A methionine offers its greasy side chain on a helical face otherwise rich in charged and polar residues. That face belongs to the target, a bacterial GatB/YqeY domain-containing protein, and the binder is a 75-residue minibinder. All structures here are computer models, and all effects on binding are predicted from them rather than measured.

Target sequence: MKKQLIEDMKKYMKDKNKLALNTIKMVNAEIKNQEIDKQKDLTDEEIIAVIEKQIKNRRDSVEQYKNAGRDDLAEQESQEIKILEKYLPEQLSEEEIEKIVDEVIEQVGAKDKRDFGKVMGKIMPKVKGKADGNIVKKLVQKKLD

Starting binder sequence: SYRRRTRRIKRLLQQVKSGEISSPEDRKAVLAEAEAFLKELEDAVAATDDEDAVYAMSAGRPVAKQLVILLDLLQ

Modelled complex:
């Protein structure tokens, strides 16, 4: 995955695609920063986590820009998200997410909101990198109502 | 430098939050400065492989976005 990000950076530079180039440069810089801090190469799972955090931050910005009436800036953030999503593993559908949530709730015997933390602790390893954490959180909250 | 401008943007964000910068004219000037900083960072990162410029963008870009969002909401 790290090699692919570097190759894509070089491609976007040749194509003079500034938006994609800058987006990938920010990911590569954060990977390098973490590798220096940890004194080891990041695994593919760790690189996916970097990309997920950068997508989440941009999704927050899209909502904030839209709420502030800045659809022009929200669109730029949305285009950056699309570039990053190419590197994520195949995403779970809402139906697949709901099935996993139902299975975990049953497995832990969860009955109400008091069990939210227990359910989330079991679900998150199963859906990390494959689903929007906010969608998963809201679905669990709804089912434990 | 990007570090100095980042510190200035951080101070401006706090002054807008506290109400020290409240006139429509001052808010408009601060908004323009924050947007200019964001555009300059984008151009700089696209033009160079300098890791220090990219790291400076990491530190300054989120703060400048917050300032733009806040000022647009206050209008």

The methionine is target M26, and the binder meets the surface around it with helix 2, helix 3 and the loop between them. Each variant makes a change to the working design, meaning the best binder so far.

Should L73F be considered a gain-of-binding variant?

Prediction: No, it is expected to lose binding. Binder L73, near the end of helix 3, rests against target A68, whereas phenylalanine finds no lasting partner. The larger, rigid ring may fit this small patch less well. Leucine stays.

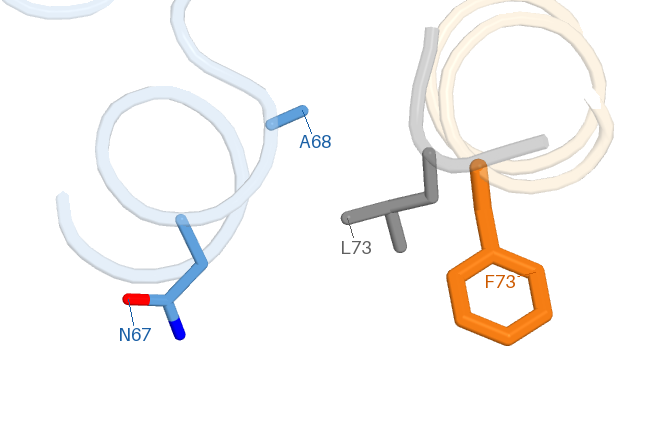
Binder change L73F near target N67 and A68, with the old side chain in gray, the new one in orange and target residues in blue. In every panel, a dashed line is a polar contact in that particular model; only those that persist from model to model count as bonds in the text.

Does the I69T variant lose or gain affinity relative to the working design?

Prediction: It gains affinity in the model. Threonine on helix 3 touches target Q64 and Y65, just as isoleucine does. Elsewhere, binder A46 gains a backbone hydrogen bond to target K25, and binder V54 meets target K25 and M26. Binder D49 loses its salt bridge to target K25, and binder M57 leaves target M26. The smaller side chain may let the binder settle differently, though the local contacts do not explain the gain. I69T is carried forward.

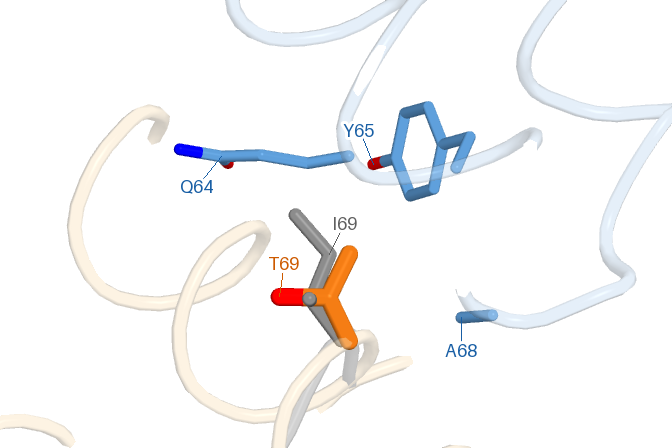
Binder change I69T beside target Q64, Y65 and A68.

With T69 in place, does the L73F variant lose affinity for the target?

Prediction: Yes, the computed loss is large. Contact with target A68 disappears again, and the contacts around target K25 and M26 revert to their starting arrangement. Phenylalanine fares poorly in both backgrounds, so binder L73 remains.

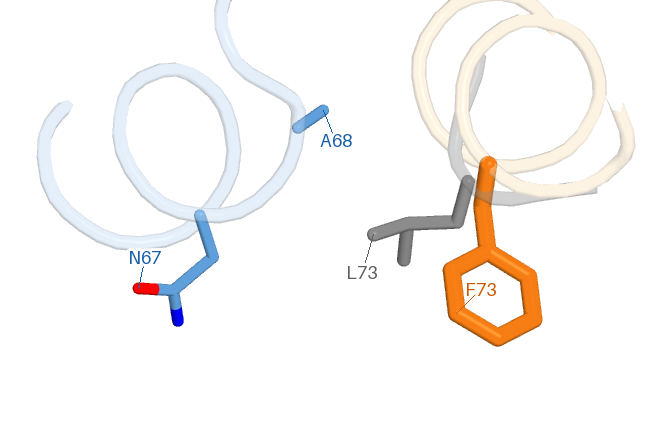
Binder change L73F beside target N67 and A68.

Should K65Q be considered a gain-of-binding variant?

Prediction: No, modelled binding is about the same. Binder K65 on helix 3 lies against target Y65 and forms a salt bridge with target E77. Glutamine keeps the tyrosine contact and hydrogen-bonds to target S61 and E77, while binder T69 picks up target A68. The hydrogen bonds plausibly make up for the lost charge pair. The working design keeps K65.

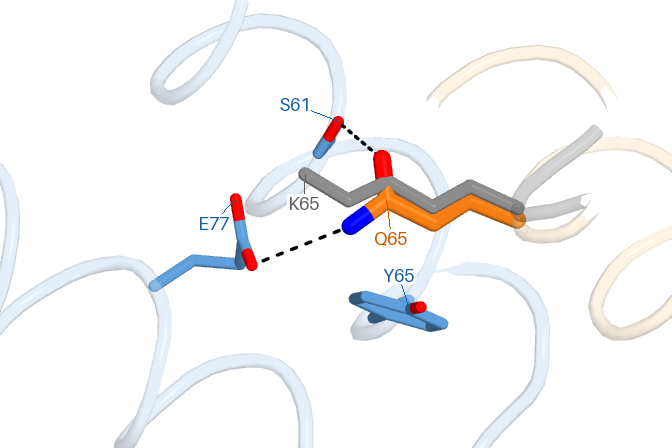
Binder change K65Q with target S61, Y65 and E77.

Can you tell whether the E51D variant loses or gains affinity?

Prediction: Neither gain nor loss is expected. Binder E51, early in helix 3, leans on target K32. The shorter aspartate keeps that contact and forms a salt bridge with the lysine, and binder T69 reaches target A68. An exposed charge pair may add little because water competes for both partners. E51 is retained.

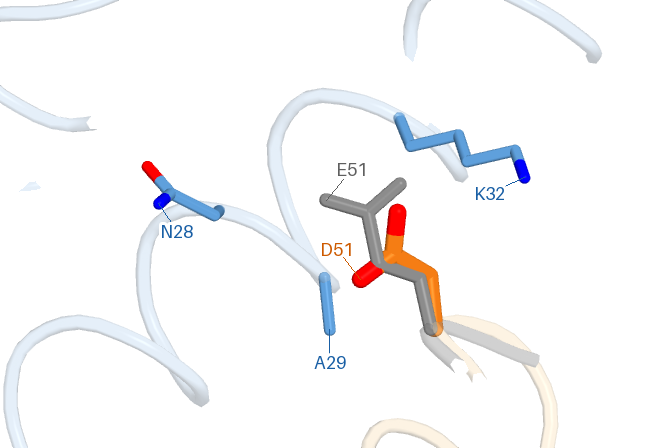
Binder change E51D with target N28, A29 and K32.

Does the R61I variant lose affinity for the target?

Prediction: Yes, predicted affinity falls sharply. Binder R61 on helix 3 lies along target M26 and forms salt bridges with target E77 and E80, despite the nearby positive charge of target R58. Isoleucine loses both bridges and only grazes the methionine, and a new contact between binder S58 and target M26 does not compensate. Arginine seems to suit this spot by combining a long nonpolar stem with a charged tip. It stays.

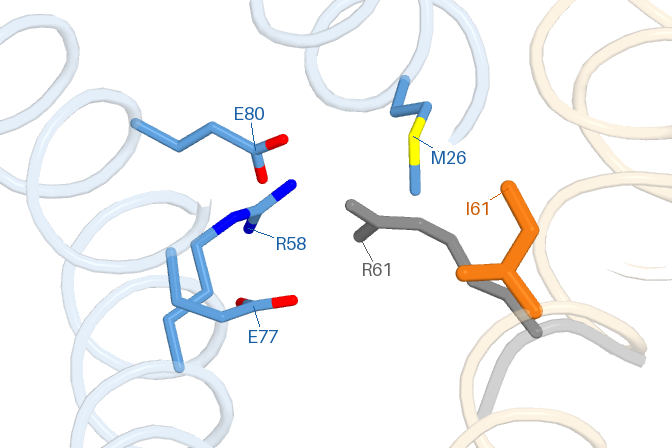
Binder change R61I among target M26, R58, E77 and E80.

Should L41M count as a gain-of-binding variant?

Prediction: No, its computed effect is neutral. Binder L41 on helix 2 hardly reaches target M26. The longer, flexible methionine makes fuller contact, and binder S58 meets the same target residue. Extra contact there is apparently not enough to improve the design, and L41 is kept.

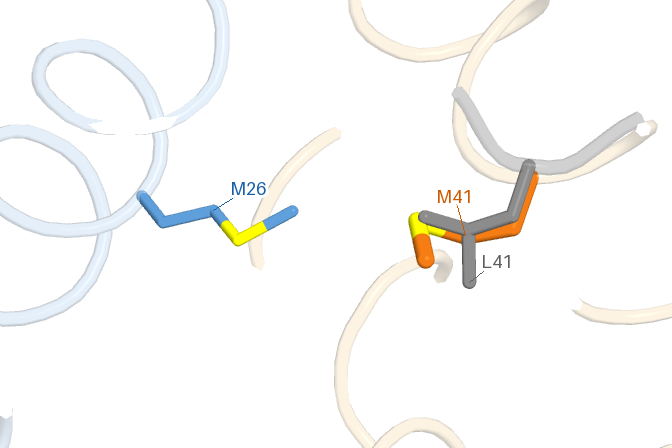
Binder change L41M next to target M26.

Relative to the working design, does the D52R variant lose or gain affinity?

Prediction: It is expected to gain affinity. Binder D52 on helix 3 only brushes target K32, while arginine extends to lie against target I36. Binder D49 also regains its salt bridge with target K25, although binder V54 leaves target M26. The long stem of arginine may help by covering the nonpolar isoleucine, and the restored bridge may contribute too. D52R joins I69T in the working design.

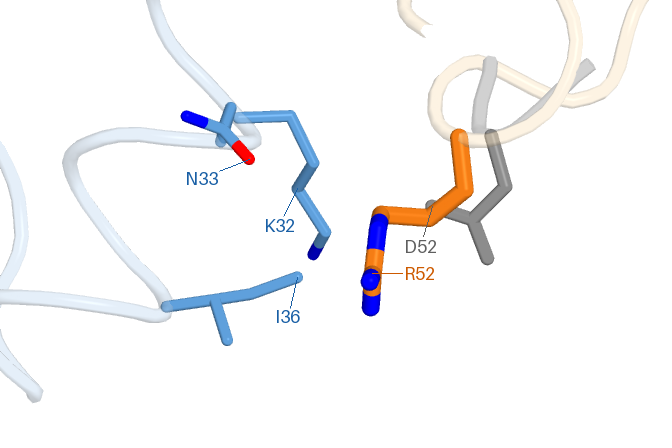
Binder change D52R with target K32, N33 and I36.

Does the T48Q variant lose affinity for the target?

Prediction: Yes, a great deal of modelled affinity is lost. Binder T48 sits in the loop between helices 2 and 3 and makes a backbone hydrogen bond to target K25. Glutamine keeps that bond, and binder K39 even moves away from the like charge of target K18, so the contacts do not explain the result. Threonine may help shape the loop, and it is retained.

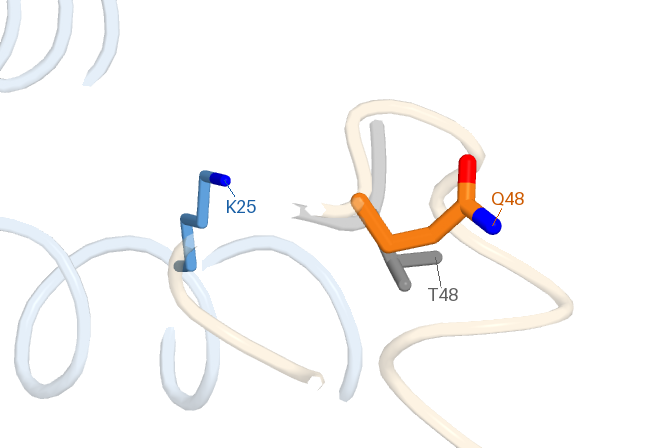
Binder change T48Q next to target K25.

Should E42R be considered a gain-of-binding variant?

Prediction: No, it loses binding in the model. Binder E42 on helix 2 makes a backbone hydrogen bond to target N22 and a hydrogen bond to target Q76. Arginine keeps only the first. Binder V54 regains target M26, but the links from binder D49 to target K25 and from binder R52 to target I36 vanish. Replacing a hydrogen-bond acceptor with a longer donor may unsettle the wider interface. E42 stays.

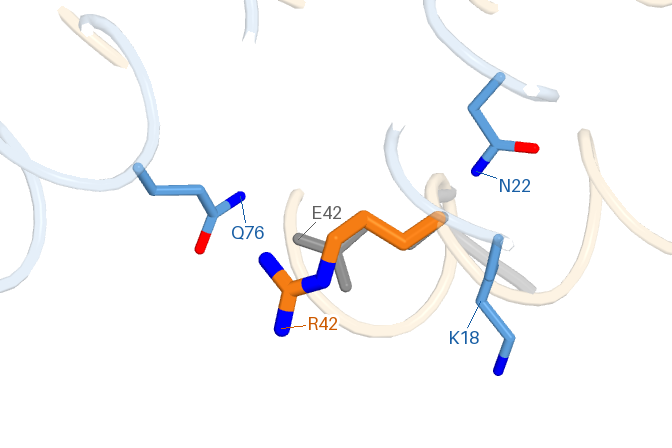
Binder change E42R with target K18, N22 and Q76.

Would you expect the R61W variant to lose or gain affinity?

Prediction: It suffers a large loss of computed affinity. Tryptophan gives up the salt bridges to target E77 and E80 and, for all its size, makes only glancing contact with target M26. Binder E42, D49 and R52 also lose their links to target Q76, K25 and I36, respectively, despite some new contact elsewhere. As with isoleucine, nonpolar bulk seems no substitute for reach and charge. R61 remains.

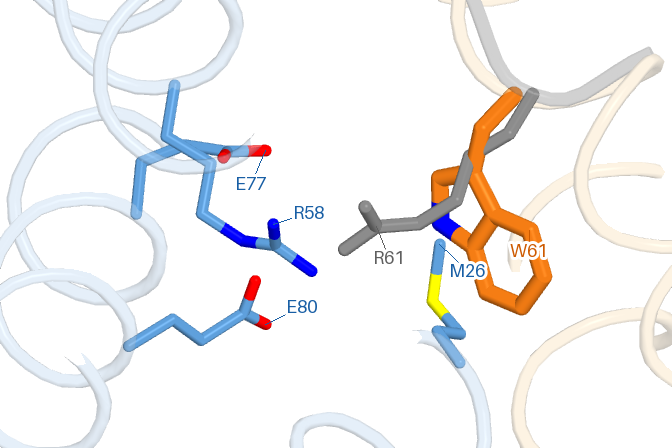
Binder change R61W among target M26, R58, E77 and E80.

With binder R52 now next door, does the E51D variant lose affinity?

Prediction: No, predicted affinity is preserved. Aspartate touches target A29 as well as K32, this time without a salt bridge. Either acid appears to fit, and the working design keeps E51.

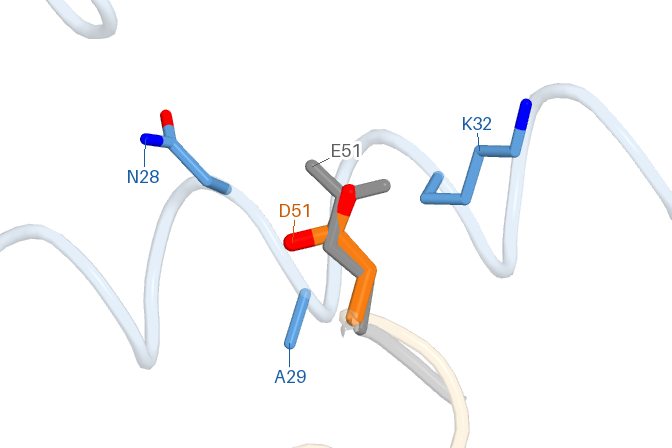
Binder change E51D beside target N28, A29 and K32.

Should L38Y be considered a gain-of-binding variant?

Prediction: No, weaker binding is expected. Binder L38 on helix 2 just skims target Y65, while tyrosine hydrogen-bonds to target E77. However, binder E42 now sits near the like charge of target E80, binder D49 loses its bridge to target K25, and binder R52 leaves target I36. Making room for the ring may cost more than the new bond returns. L38 stays.

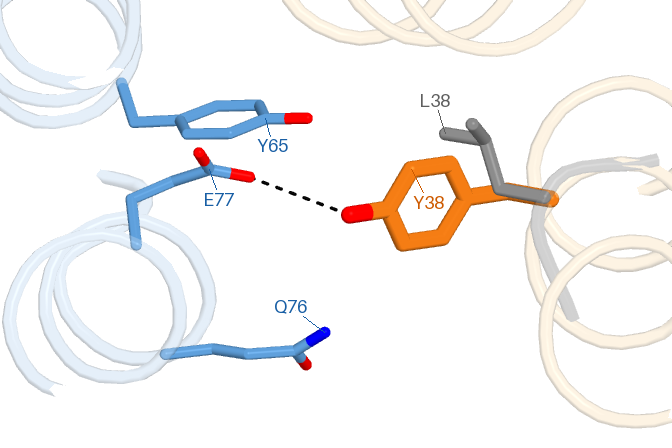
Binder change L38Y with target Y65, Q76 and E77.

Does the A47E variant lose or gain affinity relative to the working design?

Prediction: Neither, according to the model. At the end of binder helix 2, alanine and glutamate alike have only marginal contact with target K25. The new acid forms no salt bridge with that lysine, and binder D49 loses its own. A nearby opposite charge does not guarantee a pairing. A47 is kept.

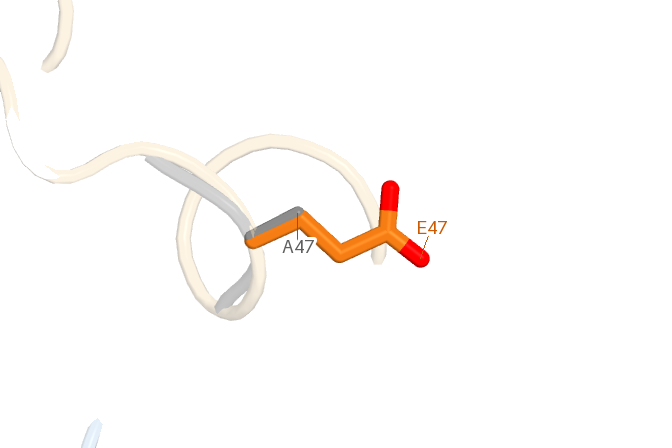
Binder change A47E, with no target residue close enough to be drawn.

Does the D72S variant lose affinity for the target?

Prediction: No, it gains computed affinity. Binder D72 on helix 3 rests against target R70 and forms a salt bridge with it. Serine stays in contact and makes a hydrogen bond instead. Binder R61 loses its bridge to target E77 and binder T69 leaves target Y65, so the contacts alone do not account for the gain. One possibility is that a small neutral side chain sheds water more cheaply than a charged one. D72S is carried forward.

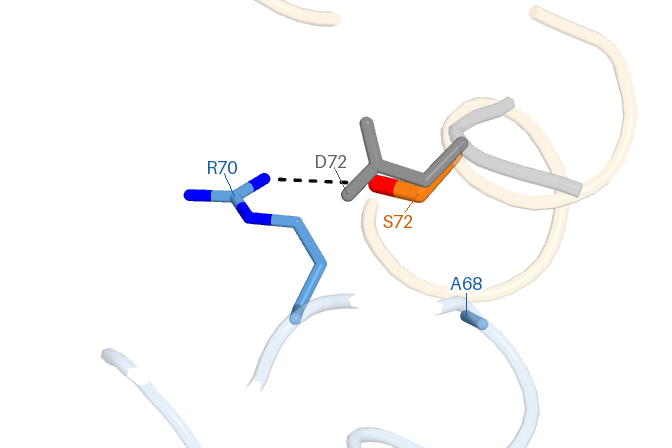
Binder change D72S beside target A68 and R70.

Should T69I, which restores the starting residue, be considered a gain-of-binding variant?

Prediction: No, expected binding is about the same. Binder T69 now touches only target Q64, and isoleucine adds back target Y65. The earlier advantage of threonine therefore seems to depend on the surrounding sequence. The working design keeps T69.

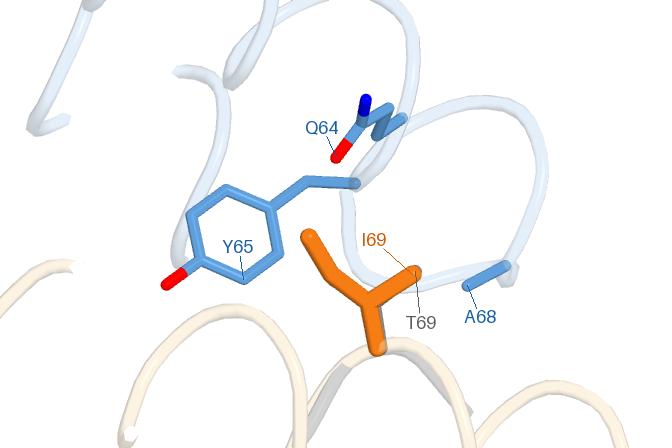
Binder change T69I with target Q64, Y65 and A68.

With binder S72 in place, does the E51D variant lose or gain affinity?

Prediction: Modelled affinity shows neither gain nor loss. Aspartate again adds target A29 to the contact with target K32. The length of this acid appears to matter little in any background tried, and E51 stays.

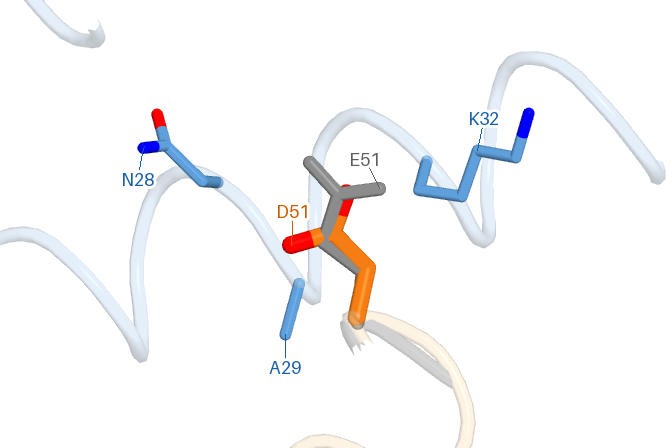
Binder change E51D near target N28, A29 and K32.

Does the P62S variant lose affinity for the target?

Prediction: No, affinity is expected to hold. Neither proline nor serine at this helix 3 position keeps in contact with the target. Binder V54, R61 and K65 gain links to target M26, E77 and S61, respectively, while binder D49 and R52 lose theirs to target K25 and I36. Removing a proline can relax a helix, and the resulting shifts may cancel out. P62 is retained.

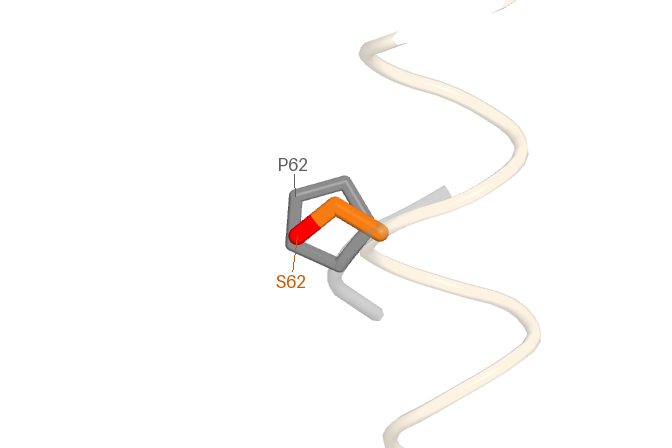
Binder change P62S, with no target residue near enough to be shown.

The best design overall carries I69T, D52R and D72S. It is predicted to bind far better than the starting design, and its interface is modelled with confidence.

Final binder sequence: SYRRRTRRIKRLLQQVKSGEISSPEDRKAVLAEAEAFLKELEDAVAATDDERAVYAMSAGRPVAKQLVTLLSLLQ

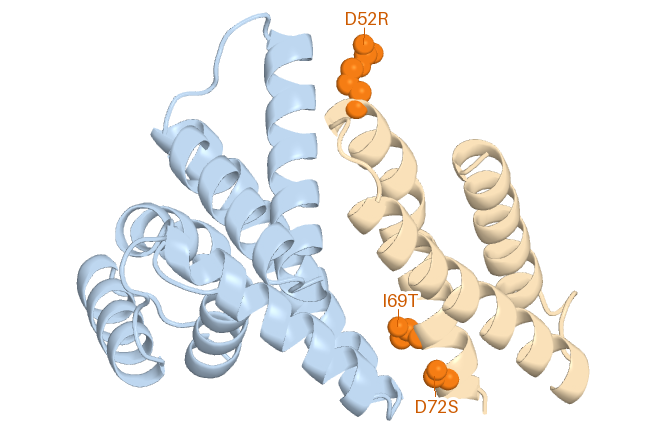
The whole final complex, with the target in pale blue, the binder in pale orange and the side chains that differ from the start as orange spheres.

The predictions favor a binder with arginine at position 61, where it can cover target M26 and reach the acidic patch at target E80. They also favor threonine at loop position 48 and glutamate at 42, within a stretch where binder E42, V45, A46 and T48 make backbone hydrogen bonds to target N22 and K25. Along helix 3, they favor a long arginine at 52 against target I36, a small polar serine at 72 against target R70, and leucine at 73 against target A68. Binder Y55 also lies against target A29, E30 and N33, though no variant tests it.

There is more freedom at other binder positions: the predictions accept lysine or glutamine at 65, either acid at 51, leucine or methionine at 41 and, in the final background, threonine or isoleucine at 69. They advise against isoleucine or tryptophan at 61, glutamine at 48, arginine at 42, and the aromatic replacements tried at 38 and 73. On this target, an added contact is often not enough to raise predicted affinity, so each side chain is best judged by what happens across the whole interface.